An exposed β-strand poses a double chemical problem: its backbone needs hydrogen-bond partners, while the greasy side chains around it need cover from water. Such was the site on our target, an Hfq-related domain-containing protein from Cyanophyceae, and facing it was a 76-residue minibinder. Every structure and outcome here came from a prediction, and none from an experiment.

The target sequence: MSTELDVKLPSFRQLQTLIQEESEVEIKLITNDLLVGKVRWQDNFCICLLDHYDQPTIVWKQAIVFLKPKP

The starting binder: SEEEEFEREKEEFRRKMEEARKKGARDFPHQVFRFPREESERARRWMEIFMRFIREKGPDPTEEDLEELLREVEAL

Predicted structure:
């Protein structure tokens, strides 16, 4: 399994755009919880989300039901 | 204080990791992990340790892997 970032994936590229634009997103988890914040970084397995107080939370991509930009 | 906040988050992390070990490591990639704000070298080091762990072990770490992760965080 590669540990390098797979920048060719469309999903990876779209998320990278959201990071660069500092877009706020809503994230729905398989636990039915909803998180809101800005994505600070990503790798192949996870994203790091910053809330309004800049507190980071790492979320596994496989635990995400959807990720939606907030306008 | 920052020291108290850091120690609170570290204690909460310990609790979460011990719970994950009891349930088996299979729930590990379904949890979210909160960290202290990155205002200190220790806080940044913790994030780096966790990021390296994710990269090296992926979503299916062994119980031994989780024990090592906790030991590294405890040493901060």
């Amino acid at each position: 399994m590669s540990t390098e970032l797979d920048v060719k994936l469309p999903s990876f590229r779209q998320l990278q755009t959201l990071i660069q634009e500092e877009s706020e997103v809503e994230i729905k988890l398989i636990t039915n919880d909803l998180l809101v914040g800005k994505v600070r970084w990503q790798d192949n397995f996870c994203i790091c989300l910053l809330d309004h107080y800049d507190q980071p939370t790492i979320v596994w991509k496989q635990a995400i039901v959807f990720l939606k930009p907030k306008p | 204080s920052e020291e108290e906040e850091f120690e609170r988050e570290k204690e909460e992390f310990r609790r979460k990791m011990e719970e994950a070990r009891k349930k088996g490591a299979r729930d590990f990639p379904h949890q979210v992990f909160r960290f202290p704000r990155e205002e200190s070298e220790r806080a940044r080091r913790w994030m780096e340790i966790f990021m390296r762990f994710i990269r090296e072990k992926g979503p299916d770490p062994t119980e031994e892997d989780l024990e090592e992760l906790l030991r590294e965080v405890e040493a901060l």

At the outset, binder F33 and F35 paired backbone to backbone with target I58 and P56. The binder's third helix laid M47, F50, M51 and I54 across a patch including target W41, F45 and I58, while binder F28, P29 and P59 gathered around target W60. Each variant was made from the best design so far, which we'll call the incumbent.

## Variant 1: F28M/P59H

Versus the incumbent, F28M/P59H was predicted to be the far weaker binder. Binder F28, in the second helix, had leaned on target W60, and loop residue P59 on target F45 and W60. Now no reliable pose emerged. Trading an aromatic ring for a flexible chain, or a rigid proline for a polar histidine, may have loosened that cluster.

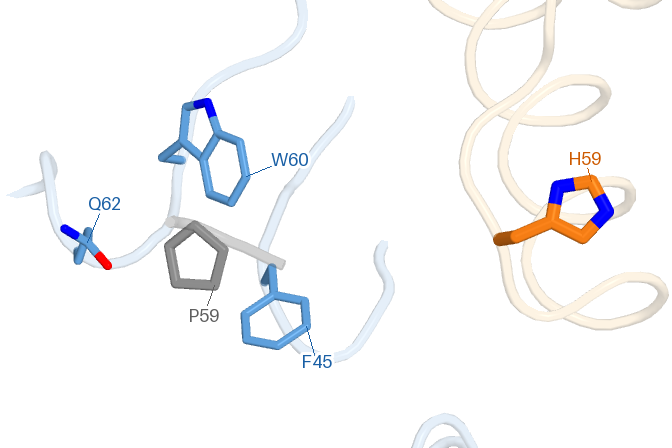
P59H overlaid on the earlier pose, with the old side chain gray, the new one orange, and target F45, W60 and Q62 blue. These views use one predicted model apiece and draw its polar contacts as dashes; the text counts only contacts that most of the models share.

## Variant 2: Q31E/R34L/E38S

With Q31E/R34L/E38S installed, the binder was expected to prove far inferior. It could not be placed with confidence. Binder Q31 had only grazed the target, but R34, on the strand, had rested against target Q55, and loop residue E38 had formed a salt bridge with target R40, which neutral serine cannot make.

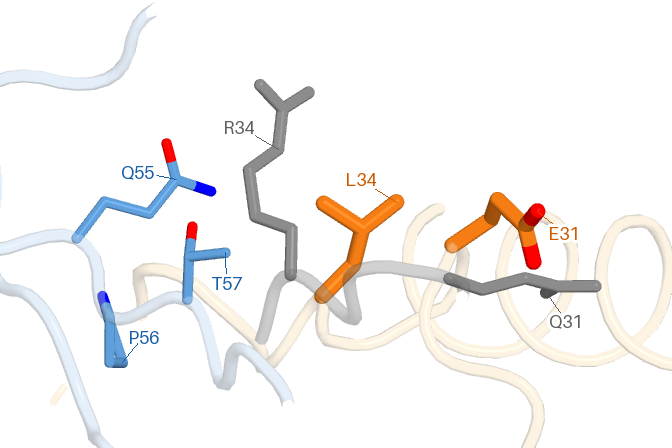
R34L and Q31E overlaid on the earlier pose, beside target Q55, P56 and T57.

## Variant 3: A25P/I54V

Following A25P/I54V, the design was predicted to bind more strongly, and it became the incumbent. Binder V54 kept isoleucine's contacts with target F45, C46 and W60, using one carbon fewer. Position 25, in the binder's second helix, made no lasting contact before or after. The contacts explained neither the gain nor which change supplied it.

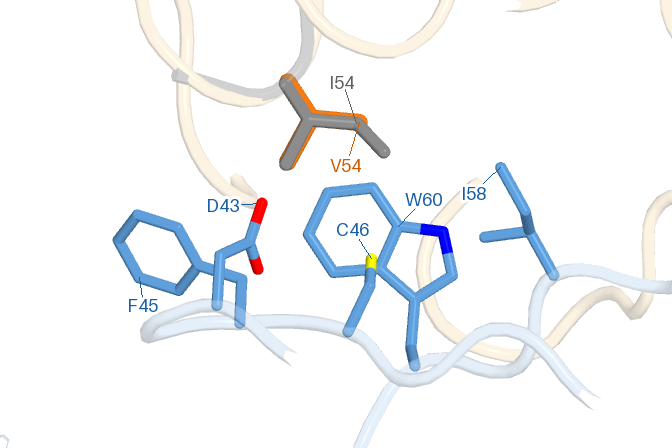
I54V among target F45, C46, I58 and W60.

## Variant 4: V32A/R37D/M51I

Against the new incumbent, V32A/R37D/M51I was computed to be much the weaker binder. No dependable pose remained. In the loops flanking the binder's strand, V32 had touched target L29 and T57, and R37 target D54 and Q55; helical M51 had met target W41. Alanine offered less surface, aspartate may have repelled target D54, and branched isoleucine perhaps lacked methionine's reach.

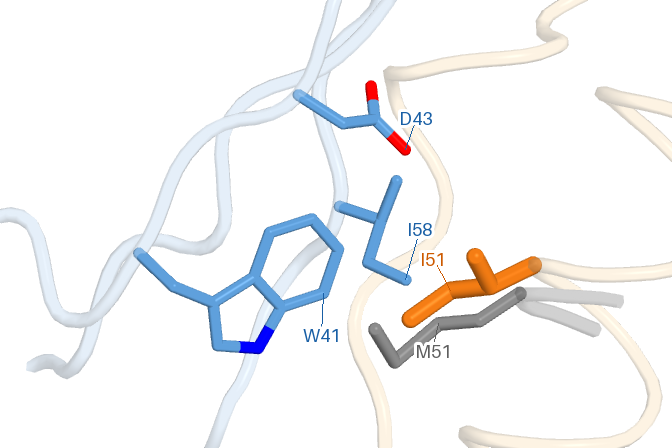
M51I overlaid on the earlier pose, near target W41, D43 and I58.

## Variant 5: V32F/F33I/R37V

With V32F/F33I/R37V in place, the modelled binder proved far inferior. Its placement became uncertain. Binder F33 had bonded to target I58 through its backbone, as isoleucine could in principle. Crowding by the new ring near target T57, or losing arginine's reach toward target D54, might have mattered instead.

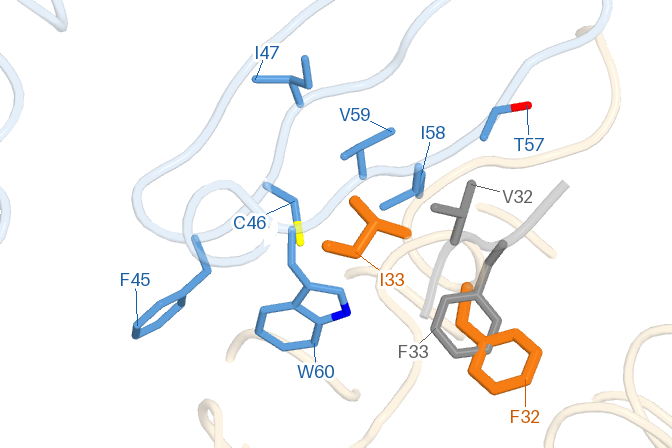
V32F and F33I overlaid on the earlier pose, along target T57, I58, V59 and W60.

## Variant 6: F28M/P29A/R34Q

After F28M/P29A/R34Q, predicted binding was far weaker. No convincing complex formed. Binder F28 and P29 had both presented rings to target W60, and R34 had lain against target Q55. Tryptophan's broad face suits ring packing, so removing both rings was a plausible cost.

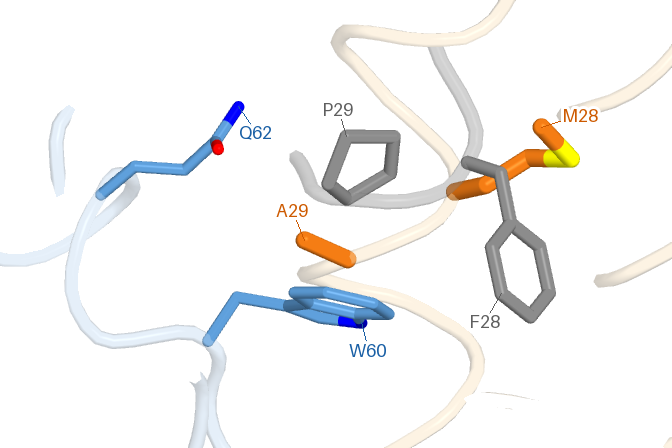
P29A and F28M overlaid on the earlier pose, beside target W60 and Q62.

## Variant 7: P29E/E38L

Compared with the incumbent, P29E/E38L was predicted to be the weaker binder. Binder E29 still touched target W60 but lost proline's contact with target Q62. Binder L38 gave up the salt bridge to target R40 and settled against target P56. That packing, and a new backbone hydrogen bond from binder F28 to target W60, apparently did not repay the losses.

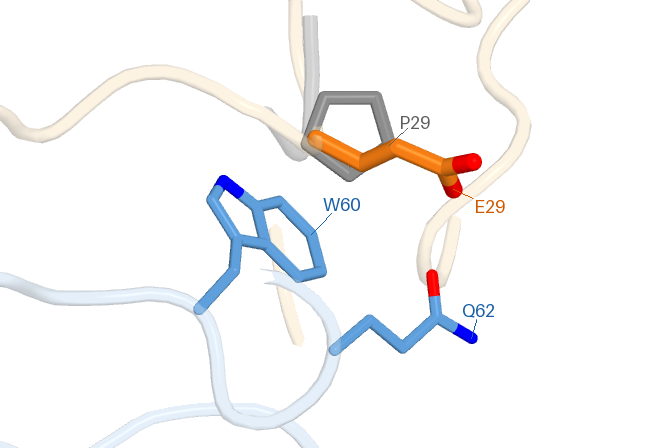
P29E beside target W60 and Q62.

## Variant 8: E9V/R37Y

Carrying E9V/R37Y, the binder was expected to be far inferior. Its pose was unresolved. Valine could not replace the hydrogen bond from E9, in the binder's first helix, to target Q55. Tyrosine removed a positive charge beside target D54, possibly a further penalty.

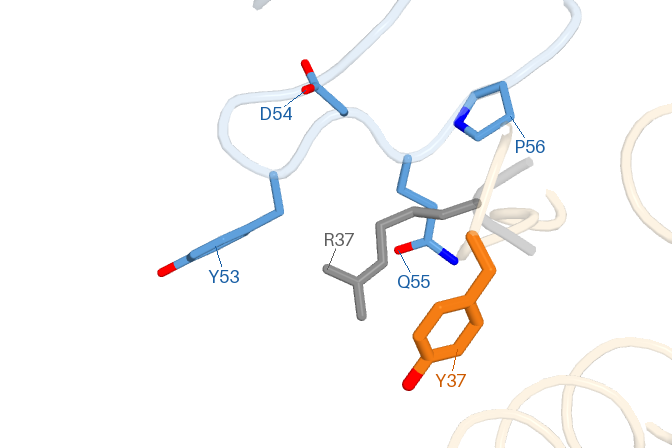
R37Y overlaid on the earlier pose, near target Y53, D54, Q55 and P56.

## Variant 9: R37Y/G58Y

Following R37Y/G58Y, the design was computed to bind far more weakly. Again there was no trustworthy pose, and again the arginine beside target D54 was gone. But binder G58 had only brushed target F45 and W60, and its loop may have needed glycine's flexibility, so R37Y could not take sole blame.

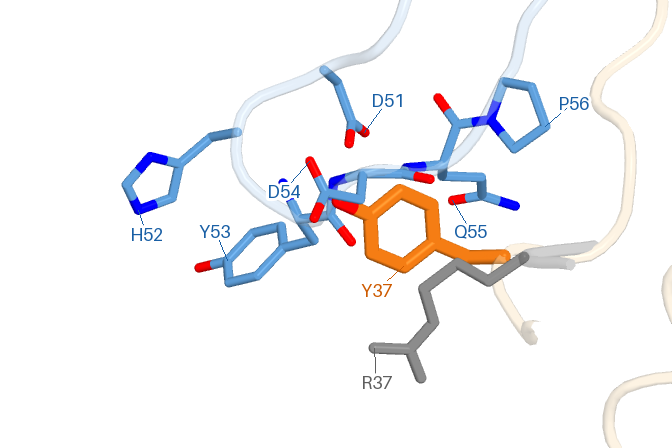
R37Y overlaid on the earlier pose, with target D51 through P56.

## Variant 10: R34Y/P59N

Versus the incumbent, R34Y/P59N was modelled as the far weaker binder. It found no clear seat on the target. Binder R34 had contacted target Q55, and P59 target F45 and W60. Polar, flexible asparagine probably suited those aromatic faces less well than proline had.

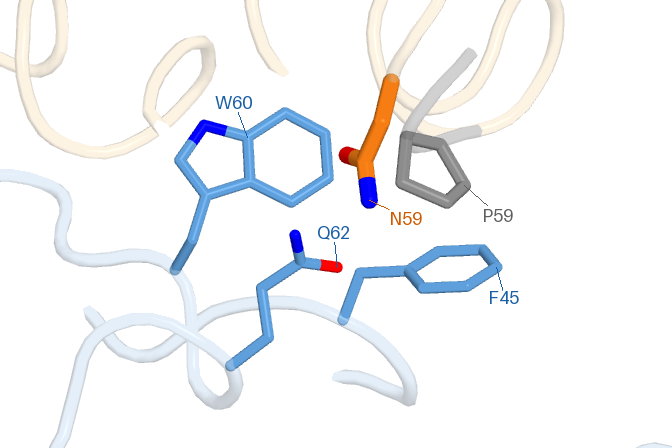
P59N overlaid on the earlier pose, against target F45, W60 and Q62.

## Variant 11: F28I/F35I

With F28I/F35I installed, the binder was predicted to be greatly inferior. No reliable arrangement appeared. Binder F28 had covered target W60, while F35 had made backbone hydrogen bonds to target Q55 and P56 and pressed against target I58. Isoleucine kept both positions greasy, but its branch next to the backbone may have fitted poorly.

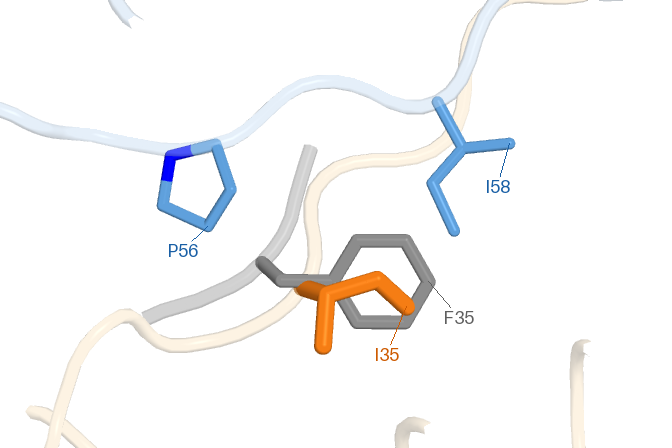
F35I beside target P56 and I58.

## Variant 12: A20I/F28L/V32P

Following A20I/F28L/V32P, the design was predicted to bind far more strongly, and all three changes joined the incumbent. Binder L28 still met target W60, so that contact did not require an aromatic ring. Binder P32 kept target L29 but let go of T57, and I20, in the binder's first helix, made no steady contact, like the alanine before it.

Meanwhile binder M51, itself unchanged, now reached target C46 and I58. Perhaps proline stiffened the approach to the strand and let the third helix seat better, though no change was tested alone.

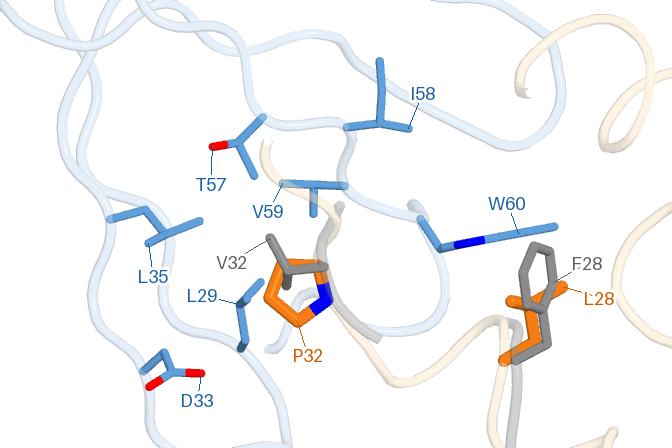
V32P and F28L with target L29, T57, I58 and W60.

## Variant 13: F33L/F35M

Against this incumbent, F33L/F35M was computed to be the weaker binder. The strand's backbone hydrogen bonds survived, and binder M35 and M47 added packing on target P56 and W41, respectively. Binder R34 replaced E9 as a hydrogen-bond partner of target Q55. However, binder M51 lost target C46 and I58, suggesting that one or both phenylalanines had helped position the third helix.

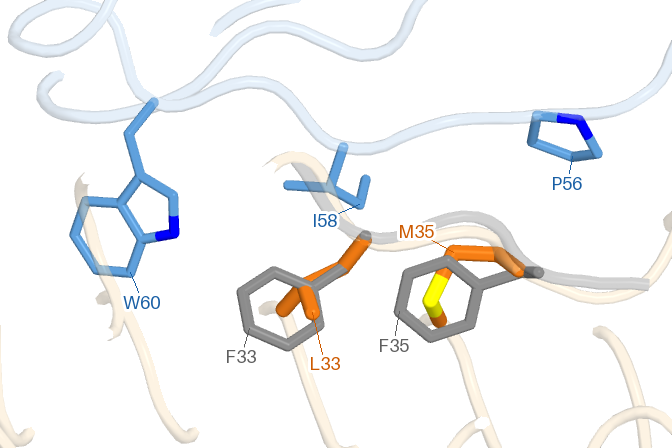
F35M and F33L near target P56, I58 and W60.

## Variant 14: Q31Y/P32I/M47F

With Q31Y/P32I/M47F in place, the binder was expected to prove far inferior. Binder position 31 stayed peripheral, I32 exchanged target L29 for L35, T57 and V59, and binder F47 kept target I58 while exchanging P56 for W41 and C48. Binder M51 and V54 both lost target C46, as if the bulky ring had displaced their helix.

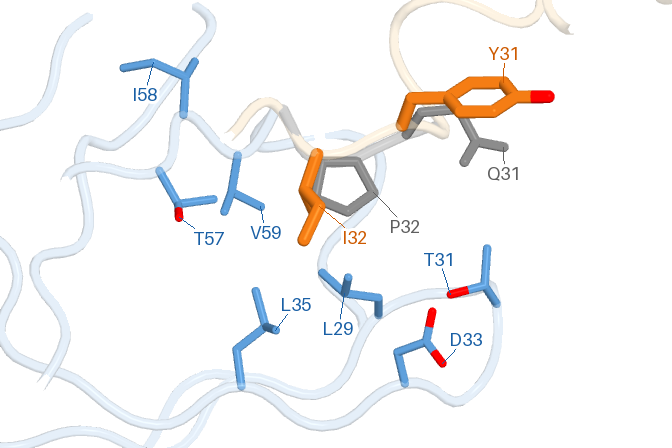
P32I and Q31Y among target L29, T31, L35, T57 and V59.

## Variant 15: E5T/M47R

After E5T/M47R, modelled binding was far weaker. The complex had no dependable geometry. E5, in the binder's first helix, had merely skimmed target Q55, whereas M47 had covered target P56 and I58. Putting a charge on that nonpolar patch seemed the likelier cause.

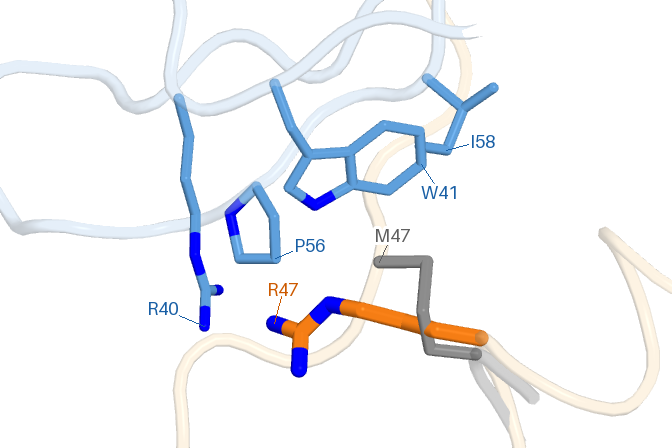
M47R overlaid on the earlier pose, near target R40, W41, P56 and I58.

## Variant 16: L28V/P29E

Versus the incumbent, L28V/P29E was predicted to be much the weaker binder. Both binder positions had touched target W60, and now no firm pose emerged. P29E had kept a pose in variant 7, so valine's shorter reach was a suspect, although the surrounding sequence differed.

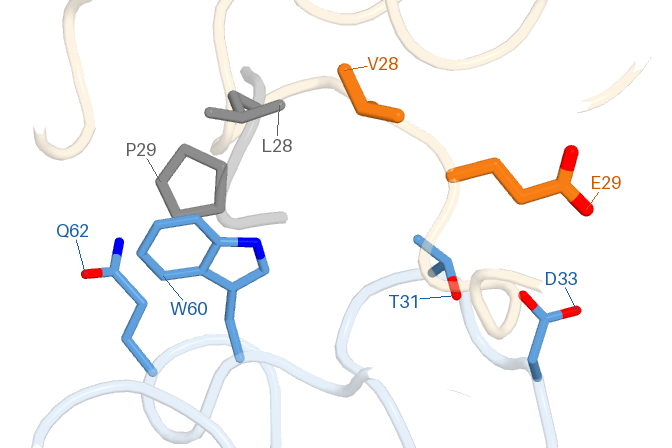
P29E and L28V overlaid on the earlier pose, with target T31, D33, W60 and Q62.

## Variant 17: L28A/R34M/P59I

Bearing L28A/R34M/P59I, the binder was computed to be far inferior. It could not be positioned reliably. Alanine offered little to target W60, methionine removed the charge beside target Q55, and isoleucine replaced the proline against target F45 and W60. Nonpolar character alone apparently did not suffice.

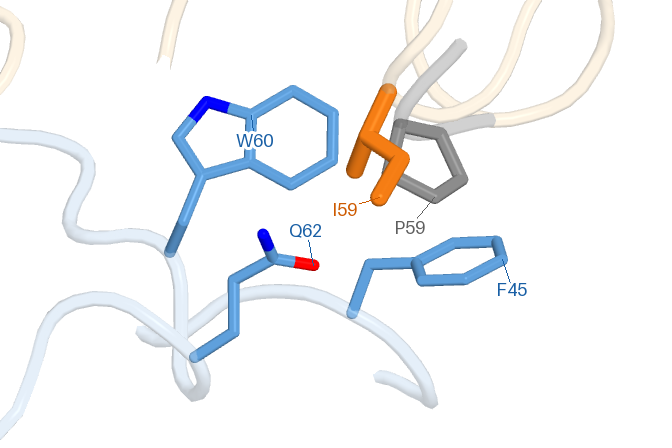
P59I overlaid on the earlier pose, beside target F45, W60 and Q62.

## Variant 18: L28F/Q31F

Following L28F/Q31F, the design was predicted to bind about as strongly as before, and the incumbent stayed. Binder F28 met target W60 as leucine had, F31 firmed up a glancing contact with target T31, and binder V54 lost target C46. The tie hinted that F28L had not driven variant 12's gain, unless Q31F masked the cost of reversing it.

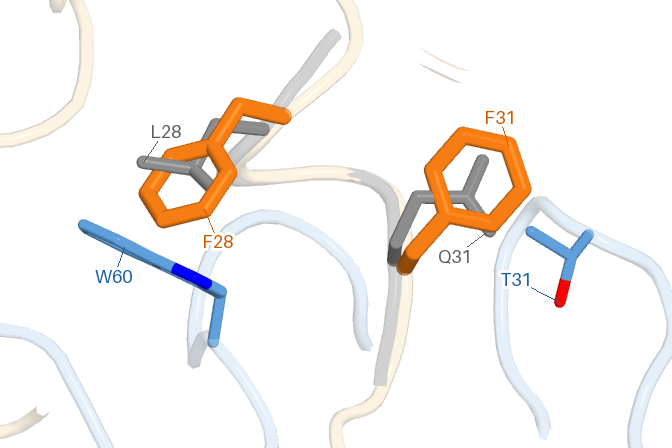
Q31F and L28F beside target T31 and W60.

## Variant 19: H30I/F33V/I54 restored by V54I

Compared with the incumbent, H30I/F33V/V54I was modelled as the far weaker binder. In the binder's second helix, the new isoleucine kept target I30 and added T31, while binder V33 preserved the backbone bond to target I58. But binder I54 held only target W60, losing F45 and C46; binder L28 also lost target W60, and P29 lost target Q62. Isoleucine had fitted at position 54 in the starting design, so the combination probably shifted this end of the interface.

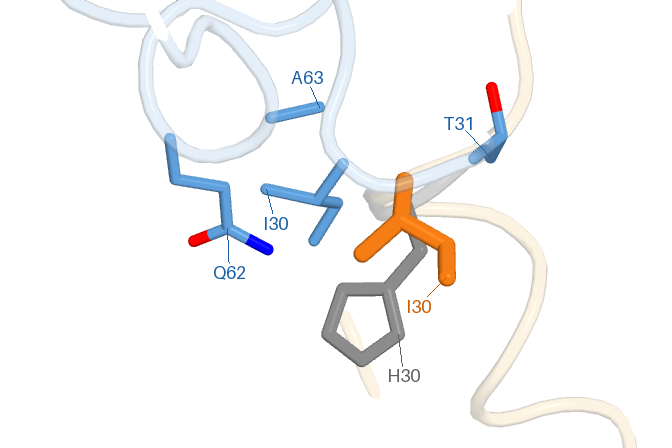
H30I among target I30, T31, Q62 and A63.

## What the predictions favored

The best design was variant 12, carrying A20I/A25P/F28L/V32P/I54V. It was predicted to bind far more strongly than the start, with a confidently modelled interface.

Its sequence: SEEEEFEREKEEFRRKMEEIRKKGPRDLPHQPFRFPREESERARRWMEIFMRFVREKGPDPTEEDLEELLREVEAL

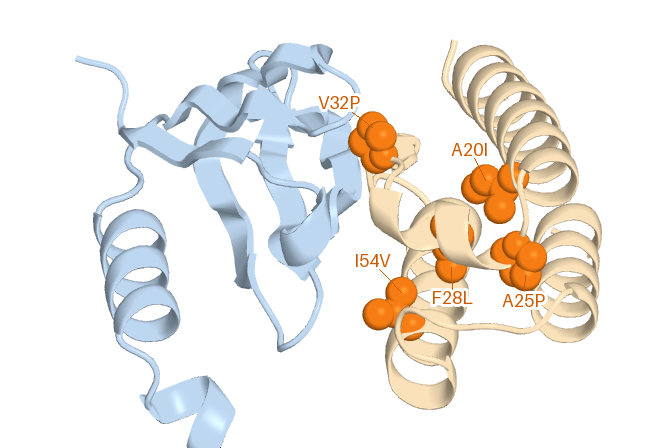
The whole final complex, with the target pale blue, the binder pale orange, and side chains that differ from the start as orange spheres.

The predictions favored a binder strand paired with target P56 and I58, with phenylalanines at 33 and 35 and proline at 32 leading in. Beside it, they favored a nonpolar helix face: flexible M47 and M51, aromatic F50 and compact V54, together covering target W41, F45, C46 and I58. Target W60 was best served by leucine or phenylalanine at binder position 28 and prolines at 29 and 59. At the polar rim, the favored binder kept E38 against target R40, R37 beside target D54, and E9 and R34 at target Q55.

Because changes always came in groups, the warnings remained inferences. The predictions disfavored small or β-branched residues at binder position 28, charge at 47, replacing the interface prolines or strand phenylalanines, and stripping the rim of its charges. New contacts were no guarantee of progress when the third helix lost its hold around target C46.